Client: The target is the mite allergen Blo t 5 from Blomia tropicalis: MKFAIVLIACFAASVLAQEHKPKKDDFRNEFDHLLIEQANHAIEKGEHQLLYLQHQLDELNENKSKELQEKIIRELDVVCAMIEGAQGALERELKRTDLNILERFNYEEAQTLSKILLKDLKETEQKVKDIQTQ

My starting nanobody is: EVQLLESGGGLVQPGGSLRLSCAASGFYIIYHAMSWVRQAPGKGPEWVSGIAAARGNTYYADSVKGRFTISRDNSKNTLYLQMNSLRAEDTAVYYCARGYHFVPDEDIEYRGQGTLVTVSS

Co-folded model of the target and the binder:
């Protein structure tokens, strides 16, 4: 489905400044709306954590503390697990044959974002693990 | 903290070209819709172009379609607007913003200070 067609059709309903954020009336029922809100929240939190942990990686490169390295790895593991959970839920819903065009679009966008974010988190974790510490 | 820093504006003759840049910090642009909005002297803001999160589908106002190209470099966390075949009516301060802003107002959250483009004979 072309994003431009969906965007034009939703233009009157989403007139104001809207970041990538699903709207309530994109969904026929509250379950799908709540699920996508939770997935998008996990993704947003994951982005904030990635930014924070990239700064922690910079600190680790300077002081080479094994304690800091282990802390960063633990925090990355937690964030990865959260994003993997969201991915699992999105993957299950995307196997449904009853999704309409807007429902499928919203799930696919969240899945795409979670995939990119998880890749970035795992690359960061590998960089942290590769630092030789005391 | 979210910061956006526009650059690349200047004085150019009609038919000329400019490339605007927007350096983002405090967030990663790949995860967000991004847009260019312009404001001519004495007028309200006007949406120019947008790019979707992740896949990066692009959108343009009818007045700039075929002449302007929005793009981004995720590794540099930077948004671009290539402006070709410039006209006097393109004269404005150009802002980048997080979000689509298809109908912008003067209270756009998360925009930069702007960069002035003047198209004059």
């Amino acid at each position: 489905m072309k994003f431009a067609i969906v965007l034009i059709a939703c233009f009157a309903a989403s007139v104001l400044a809207q970041e990538h954020k699903p709207k309530k009336d994109d969904f026929r029922n509250e379950f799908d709306h709540l699920l996508i809100e939770q997935a998008n929240h996990a993704i947003e939190k994951g982005e904030h954590q990635l930014l924070y942990l990239q700064h922690q990686l910079d600190e680790l490169n300077e002081n080479k503390s094994k304690e800091l390295q282990e802390k960063i790895i633990r925090e990355l593991d937690v964030v990865c697990a959260m994003i993997e959970g969201a991915q699992g839920a999105l993957e299950r819903e995307l196997k449904r044959t009853d999704l309409n065009i807007l429902e499928r679009f919203n799930y696919e966008e969240a899945q795409t974002l979670s995939k990119i974010l998880l890749k970035d988190l795992k690359e960061t974790e590998q960089k942290v693990k590769d630092i030789q510490t005391q | 903290e979210v910061q956006l820093l526009e650059s690349g504006g200047g004085l150019v003759q009609p038919g000329g070209s400019l490339r605007l840049s927007c350096a983002a910090s405090g967030f990663y642009i790949i995860y967000h819709a991004m847009s260019w909005v312009r404001q001519a002297p004495g007028k309200g803001p006007e949406w120019v172009s947008g790019i979707a999160a992740a896949r990066g589908n692009t959108y343009y106002a009818d007045s700039v379609k075929g002449r302007f190209t929005i793009s981004r470099d995720n590794s540099k966390n930077t948004l671009y607007l290539q402006m070709n075949s410039l006209r006097a009516e393109d004269t404005a301060v150009y802002y980048c913003a997080r979000g689509y802003h298809f109908v912008p107002d003067e209270d756009i959250e998360y925009r930069g200070q702007g960069t002035l483009v003047t198209v004059s004979s």

Where does it sit?

Consultant: Mainly against helices, where the target's hydrophobic L50, L51, L113, I116 and L117 lie among the acidic E47, E108 and D120. Every structure and binding effect we discuss is a computational prediction, not a measurement.

Client: I start with Y31Q and R55G. In CDR1, Y31 rests against target E47, I116 and L117 and hydrogen-bonds to D120; in CDR2, R55 forms a salt bridge with target E108. Is binding tightened or loosened?

Consultant: Greatly loosened, by the look of the prediction. No reliable pose emerges, and either lost side chain could be responsible.

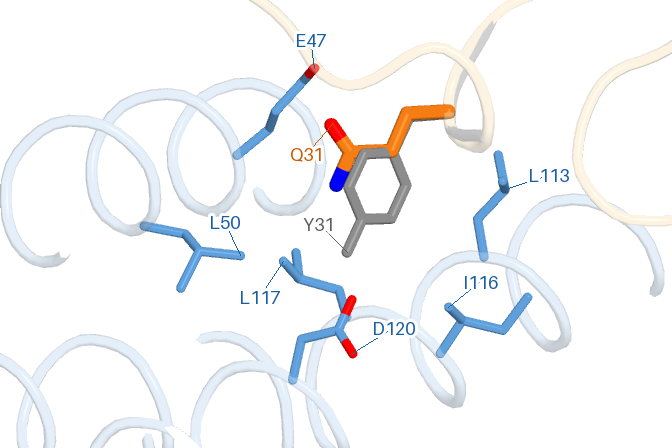
Y31Q on the parent's pose by target E47, L117 and D120, with the old side chain gray, the new orange and the target blue. These views use one predicted model apiece and draw its polar contacts as dashes; a bond that most other predictions lack is treated as absent in the text.

Client: Y31V removes the same ring, and G99H replaces a CDR3 glycine that grazes target E19. Do they leave binding unchanged?

Consultant: No, predicted binding falls sharply, with no clear pose. Valine probably cannot match tyrosine's reach, though G99H may also hurt.

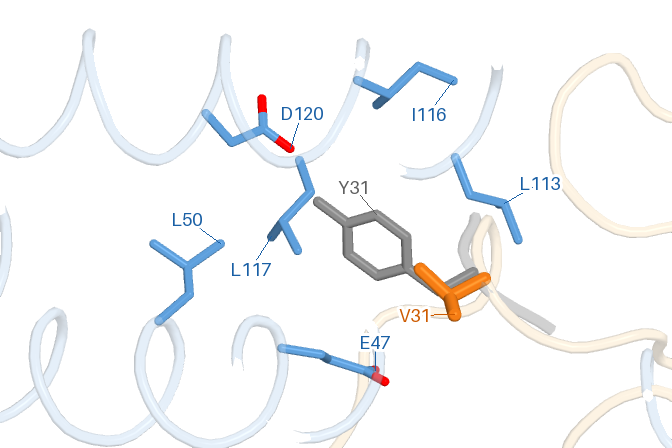
Y31V on the parent's pose, by target E47, L117 and D120.

Client: A52 in CDR2 has no steady contact. Would you expect A52S to loosen the hold?

Consultant: No, the modelled hold is about the same, so the parent stays. The pose shifts and serine brushes target E109, apparently too lightly to matter.

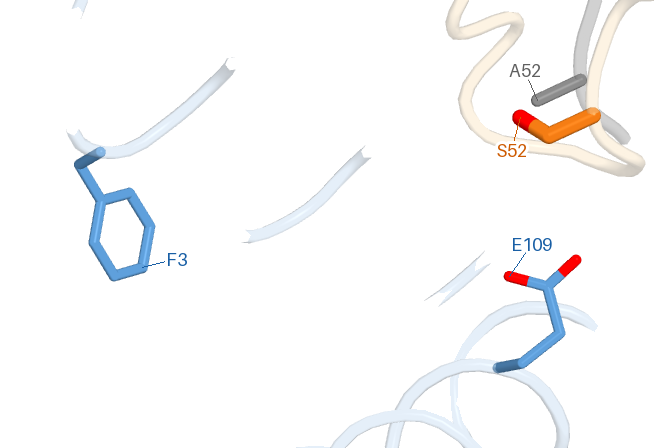
A52S with target F3 and E109.

Client: In CDR3, R98 has a salt bridge to target E19, while V103 lacks a stable partner. Does the R98S, V103I variant hold on more tightly?

Consultant: Seemingly not; its predicted grip loosens. Losing the bridge might contribute, but the pose is too uncertain to tell.

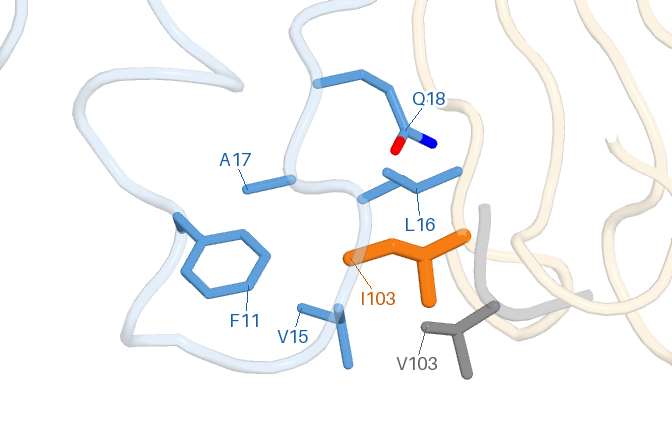
V103I with target F11, V15 and L16.

Client: Neither D105 nor E106 in CDR3 touches the target consistently. After D105F and E106G, does binding go down?

Consultant: No, it is predicted to go up instead, and this becomes the parent. In a different pose, the new phenylalanine skims target A9, A12 and P22, and the glycine skims P22. Such light contacts explain little; shedding two negative charges may suit this acidic site.

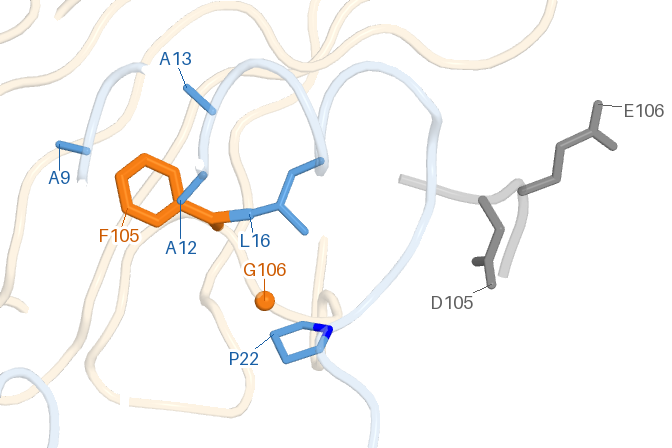
D105F and E106G by target A9, A12 and P22, with the old binder laid onto the new pose.

Client: Binder R98 now grazes target E44, and F102 in CDR3 nestles against target N40, I43, E109, A110 and L113. Do R98G and F102Y make the binder stickier?

Consultant: No, less sticky in the model, with no dependable pose. This step cannot separate the two mutations.

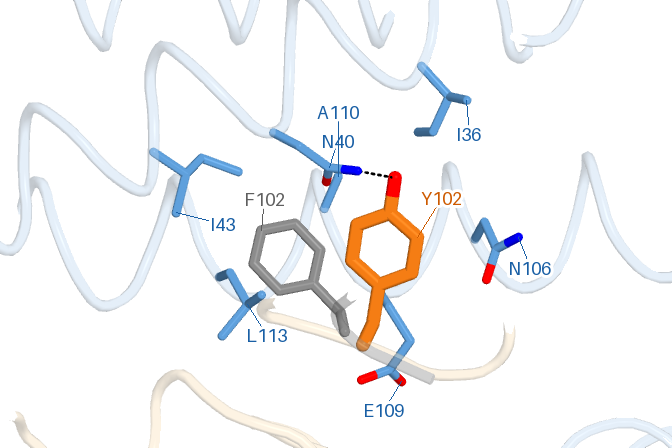
F102Y with target N40, I43, E109 and L113.

Client: With F102L alone, replacing the ring in that same pocket, is binding tightened or loosened?

Consultant: Loosened, going by the prediction. Leucine keeps target E109, A110 and L113 but loses N40 and I43, so it seems too small. The shifted pose brings binder V37 and I108 onto target L7, without making up the loss.

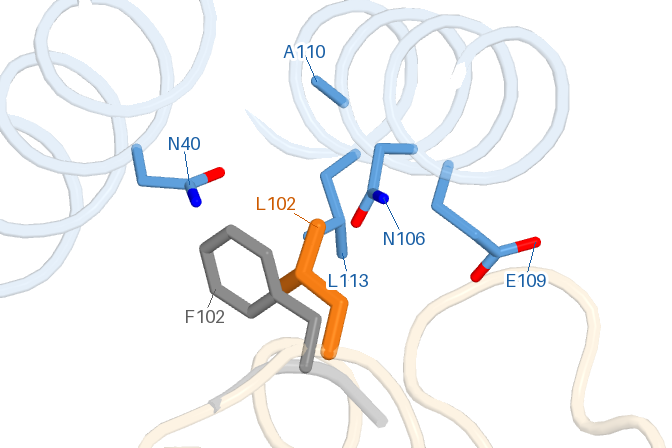
F102L by target N40, E109 and L113, with the old binder laid onto the new pose.

Client: Y28 in CDR1 lies against target L50 and L51, with a backbone hydrogen bond to E47. Does Y28N leave binding unchanged?

Consultant: No, computed binding drops steeply, and the pose is unresolved. Small, polar asparagine is probably a poor cover for two leucines.

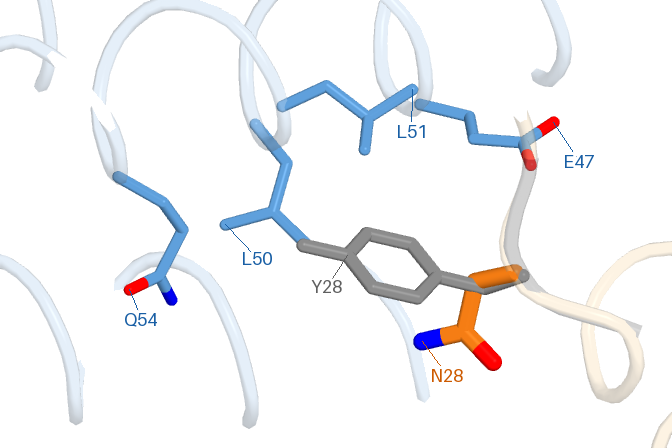
Y28N on the parent's pose, by target E47, L50 and L51.

Client: A54 in CDR2 sits against target T112 and L113, and binder F105 skims target A9, A12 and P22. Would you expect A54S with F105Y to loosen the hold?

Consultant: Yes, the predicted hold loosens. Each adds a hydroxyl near largely nonpolar surface, a possible cost, but there is no trustworthy pose to check.

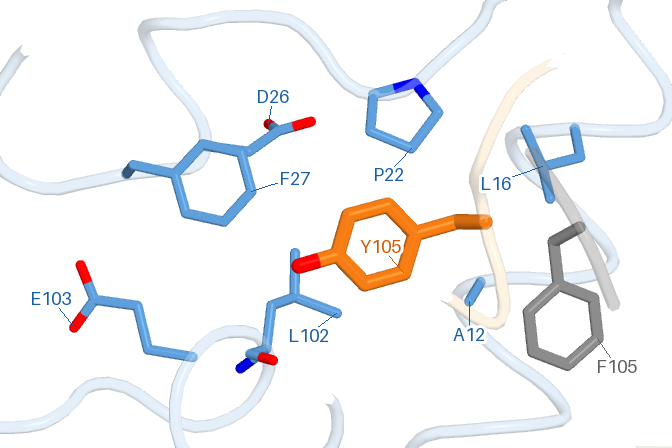
F105Y on the parent's pose, by target A12, P22 and L102.

Client: Y59 in CDR2 brushes the target's F105, and binder R98 grazes target E44. Does the Y59F, R98F variant hold on more tightly?

Consultant: Seemingly not; its modelled grip loosens and its placement is uncertain. Those faint contacts don't explain why, although every variant replacing R98 so far loses ground.

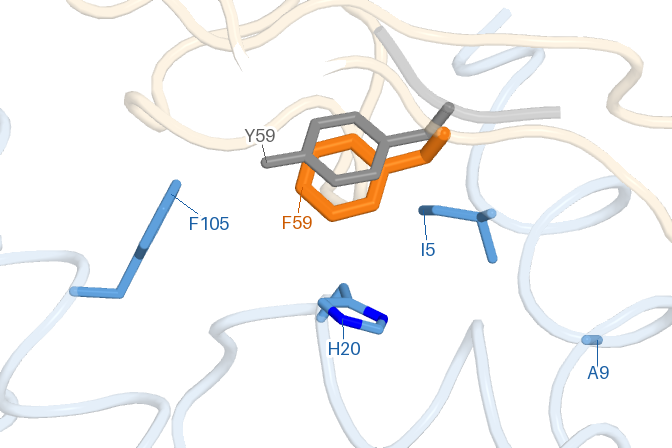
Y59F with target I5, A9, H20 and F105.

Client: Binder Y31 now meets target E47, L50, L113 and L117 and still bonds to D120, while binder G106 skims target P22. After Y31G and G106Q, does binding go down?

Consultant: Yes, predicted binding goes far down, with no convincing pose. Y31 never changes alone, but three large losses suggest that it is an anchor.

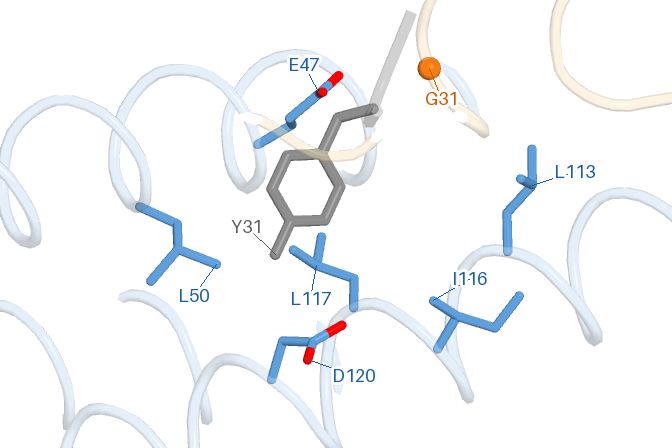
Y31G with target E47, L50, L113, L117 and D120.

Client: Binder Y28 covers target L50 and L51, and binder A52 now just reaches target E109. Do Y28F and A52S make the binder stickier?

Consultant: Yes, stickier in the prediction, and both carry forward. Phenylalanine keeps the leucine contacts and the backbone bond to target E47, while serine hydrogen-bonds to target E109 in a shifted pose. That bond may help, but A52S alone is neutral in the starting design, so the credit is unclear.

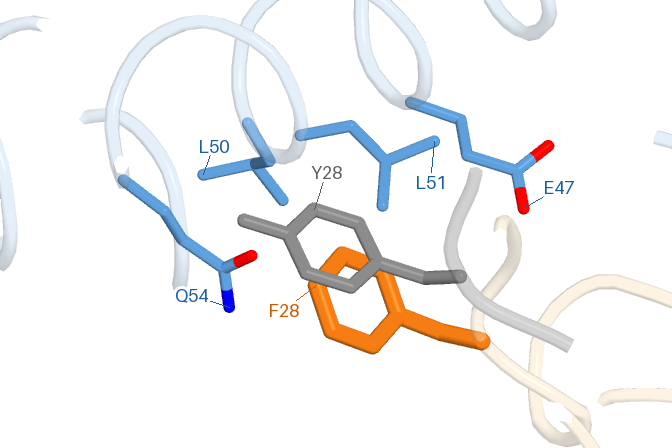
Y28F with target E47, L50 and L51.

Client: Binder Y59 now has no steady partner, and binder V103 leans on the target's F105. With Y59L and V103Q, is binding tightened or loosened?

Consultant: Seemingly neither, as computed, so the parent stays. The pose shifts: leucine meets target F11, glutamine brushes target I36 and N106, and binder S52 loses its bond to target E109. Gains and losses may cancel.

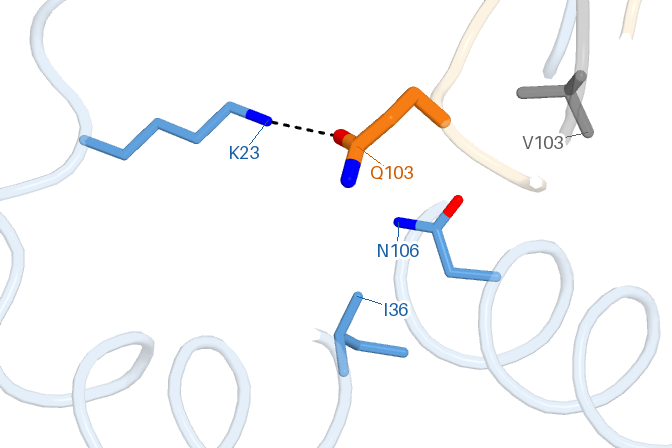
V103Q by target K23, I36 and N106, with the old binder laid onto the new pose.

Client: Binder R55 forms salt bridges with target E108 and E109, lies along E109 and T112, and has a backbone bond to E109. Does R55S leave binding unchanged?

Consultant: No, predicted binding goes up, giving a new parent. Serine keeps the backbone bond and adds its own hydrogen bond to target E109, while a shift brings binder V103 against target N106. That fit may outweigh the lost bridges.

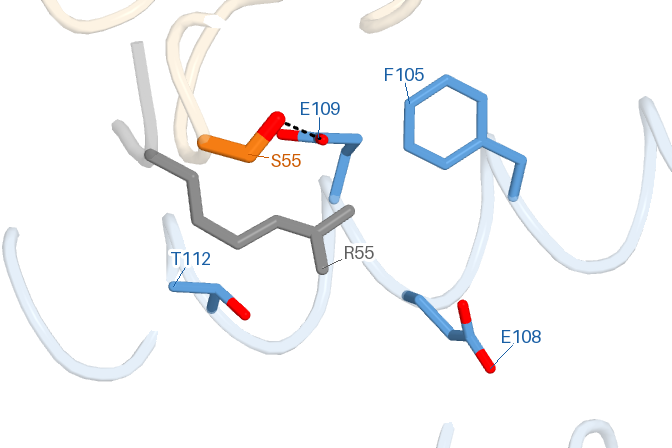
R55S with target E108, E109 and T112.

Client: Binder S55 holds target E109, and binder F105 now rests on target L102. Would you expect S55G with F105D to loosen the hold?

Consultant: Yes, it loosens greatly in the model. Glycine has no steady contact, and aspartate lies against target K21. As the pose shifts, binder S52 and A54 lose their bonds to target E109, and binder F102 loses its backbone bond to target N106. Either mutation could be unsettling that network.

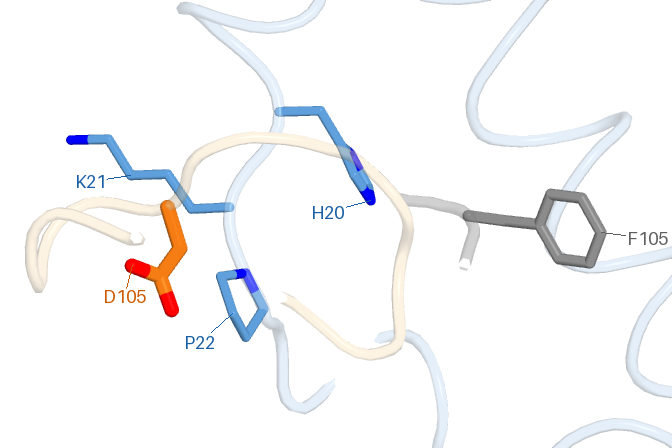
F105D by target H20, K21 and P22, with the old binder laid onto the new pose.

Client: Binder A54 touches target T112 and L113, with a backbone bond to E109; Y100 in CDR3 grazes target N40. Does the A54V, Y100V variant hold on more tightly?

Consultant: Seemingly not; its predicted grip loosens. Binder V100 still grazes target N40. Binder V54 adds target I116 but loses the E109 bond, so its bulk may be what shifts the pose.

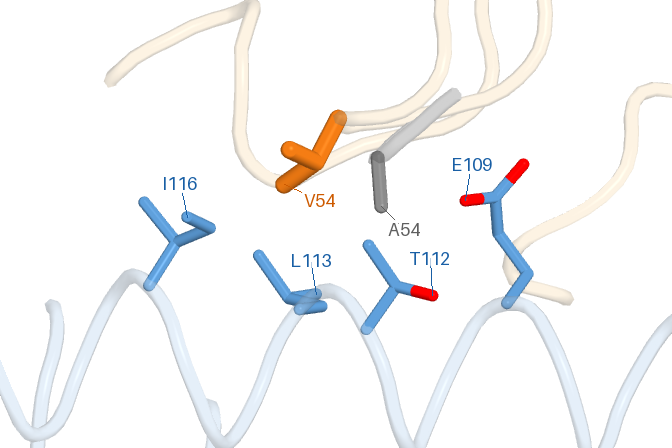
A54V by target E109, T112, L113 and I116, with the old binder laid onto the new pose.

Client: Binder S55 bonds to target E109, and binder F102 fills the pocket by target N40, I43 and L113, with a backbone bond to N106. After S55R and F102Y, does binding go down?

Consultant: No, computed binding goes up instead, and both are kept. In a shifted pose, arginine regains its bridges to target E108 and E109. Tyrosine stays in the pocket, hydrogen-bonds to target N40 and presses against N106. Only F102Y separates this variant from the parent before R55S, which it also surpasses, so tyrosine appears helpful here, plausibly through that new bond.

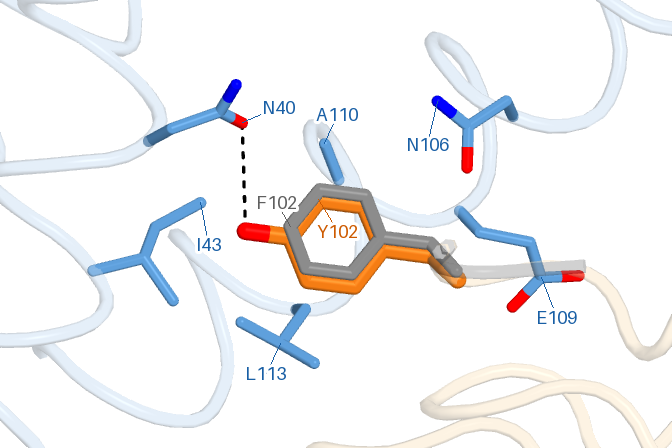
F102Y by target N40, I43, N106 and L113, with the old binder laid onto the new pose.

Client: Which design comes out best overall?

Consultant: That one, carrying Y28F, A52S, F102Y, D105F and E106G. It is predicted to bind far better than the start, with moderate confidence in its interface. Its sequence is: EVQLLESGGGLVQPGGSLRLSCAASGFFIIYHAMSWVRQAPGKGPEWVSGISAARGNTYYADSVKGRFTISRDNSKNTLYLQMNSLRAEDTAVYYCARGYHYVPFGDIEYRGQGTLVTVSS

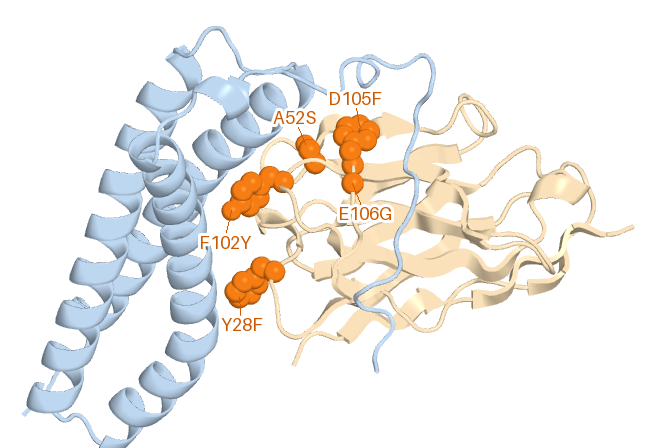
The final complex, with the target pale blue, the binder pale orange and side chains that differ from the start as orange spheres.

Client: So what does this target want from a binder?

Consultant: The predictions favor three aromatic anchors: phenylalanine at 28 over target L50 and L51, tyrosine at 31 reaching target D120, and tyrosine at 102 spanning target I43 and L113 while bonding to N40.

In CDR2, they favor hydrogen bonds around target E109, with serine at 52, a small alanine at 54, and serine or arginine at 55. In CDR3, they prefer phenylalanine and glycine at 105 and 106 to the acidic pair.

They disfavor trading the rings at 28 and 102 for smaller side chains. Replacing binder Y31 or R98, enlarging A54, or putting glycine at 55 also looks unfavorable, though that evidence comes only from paired mutations.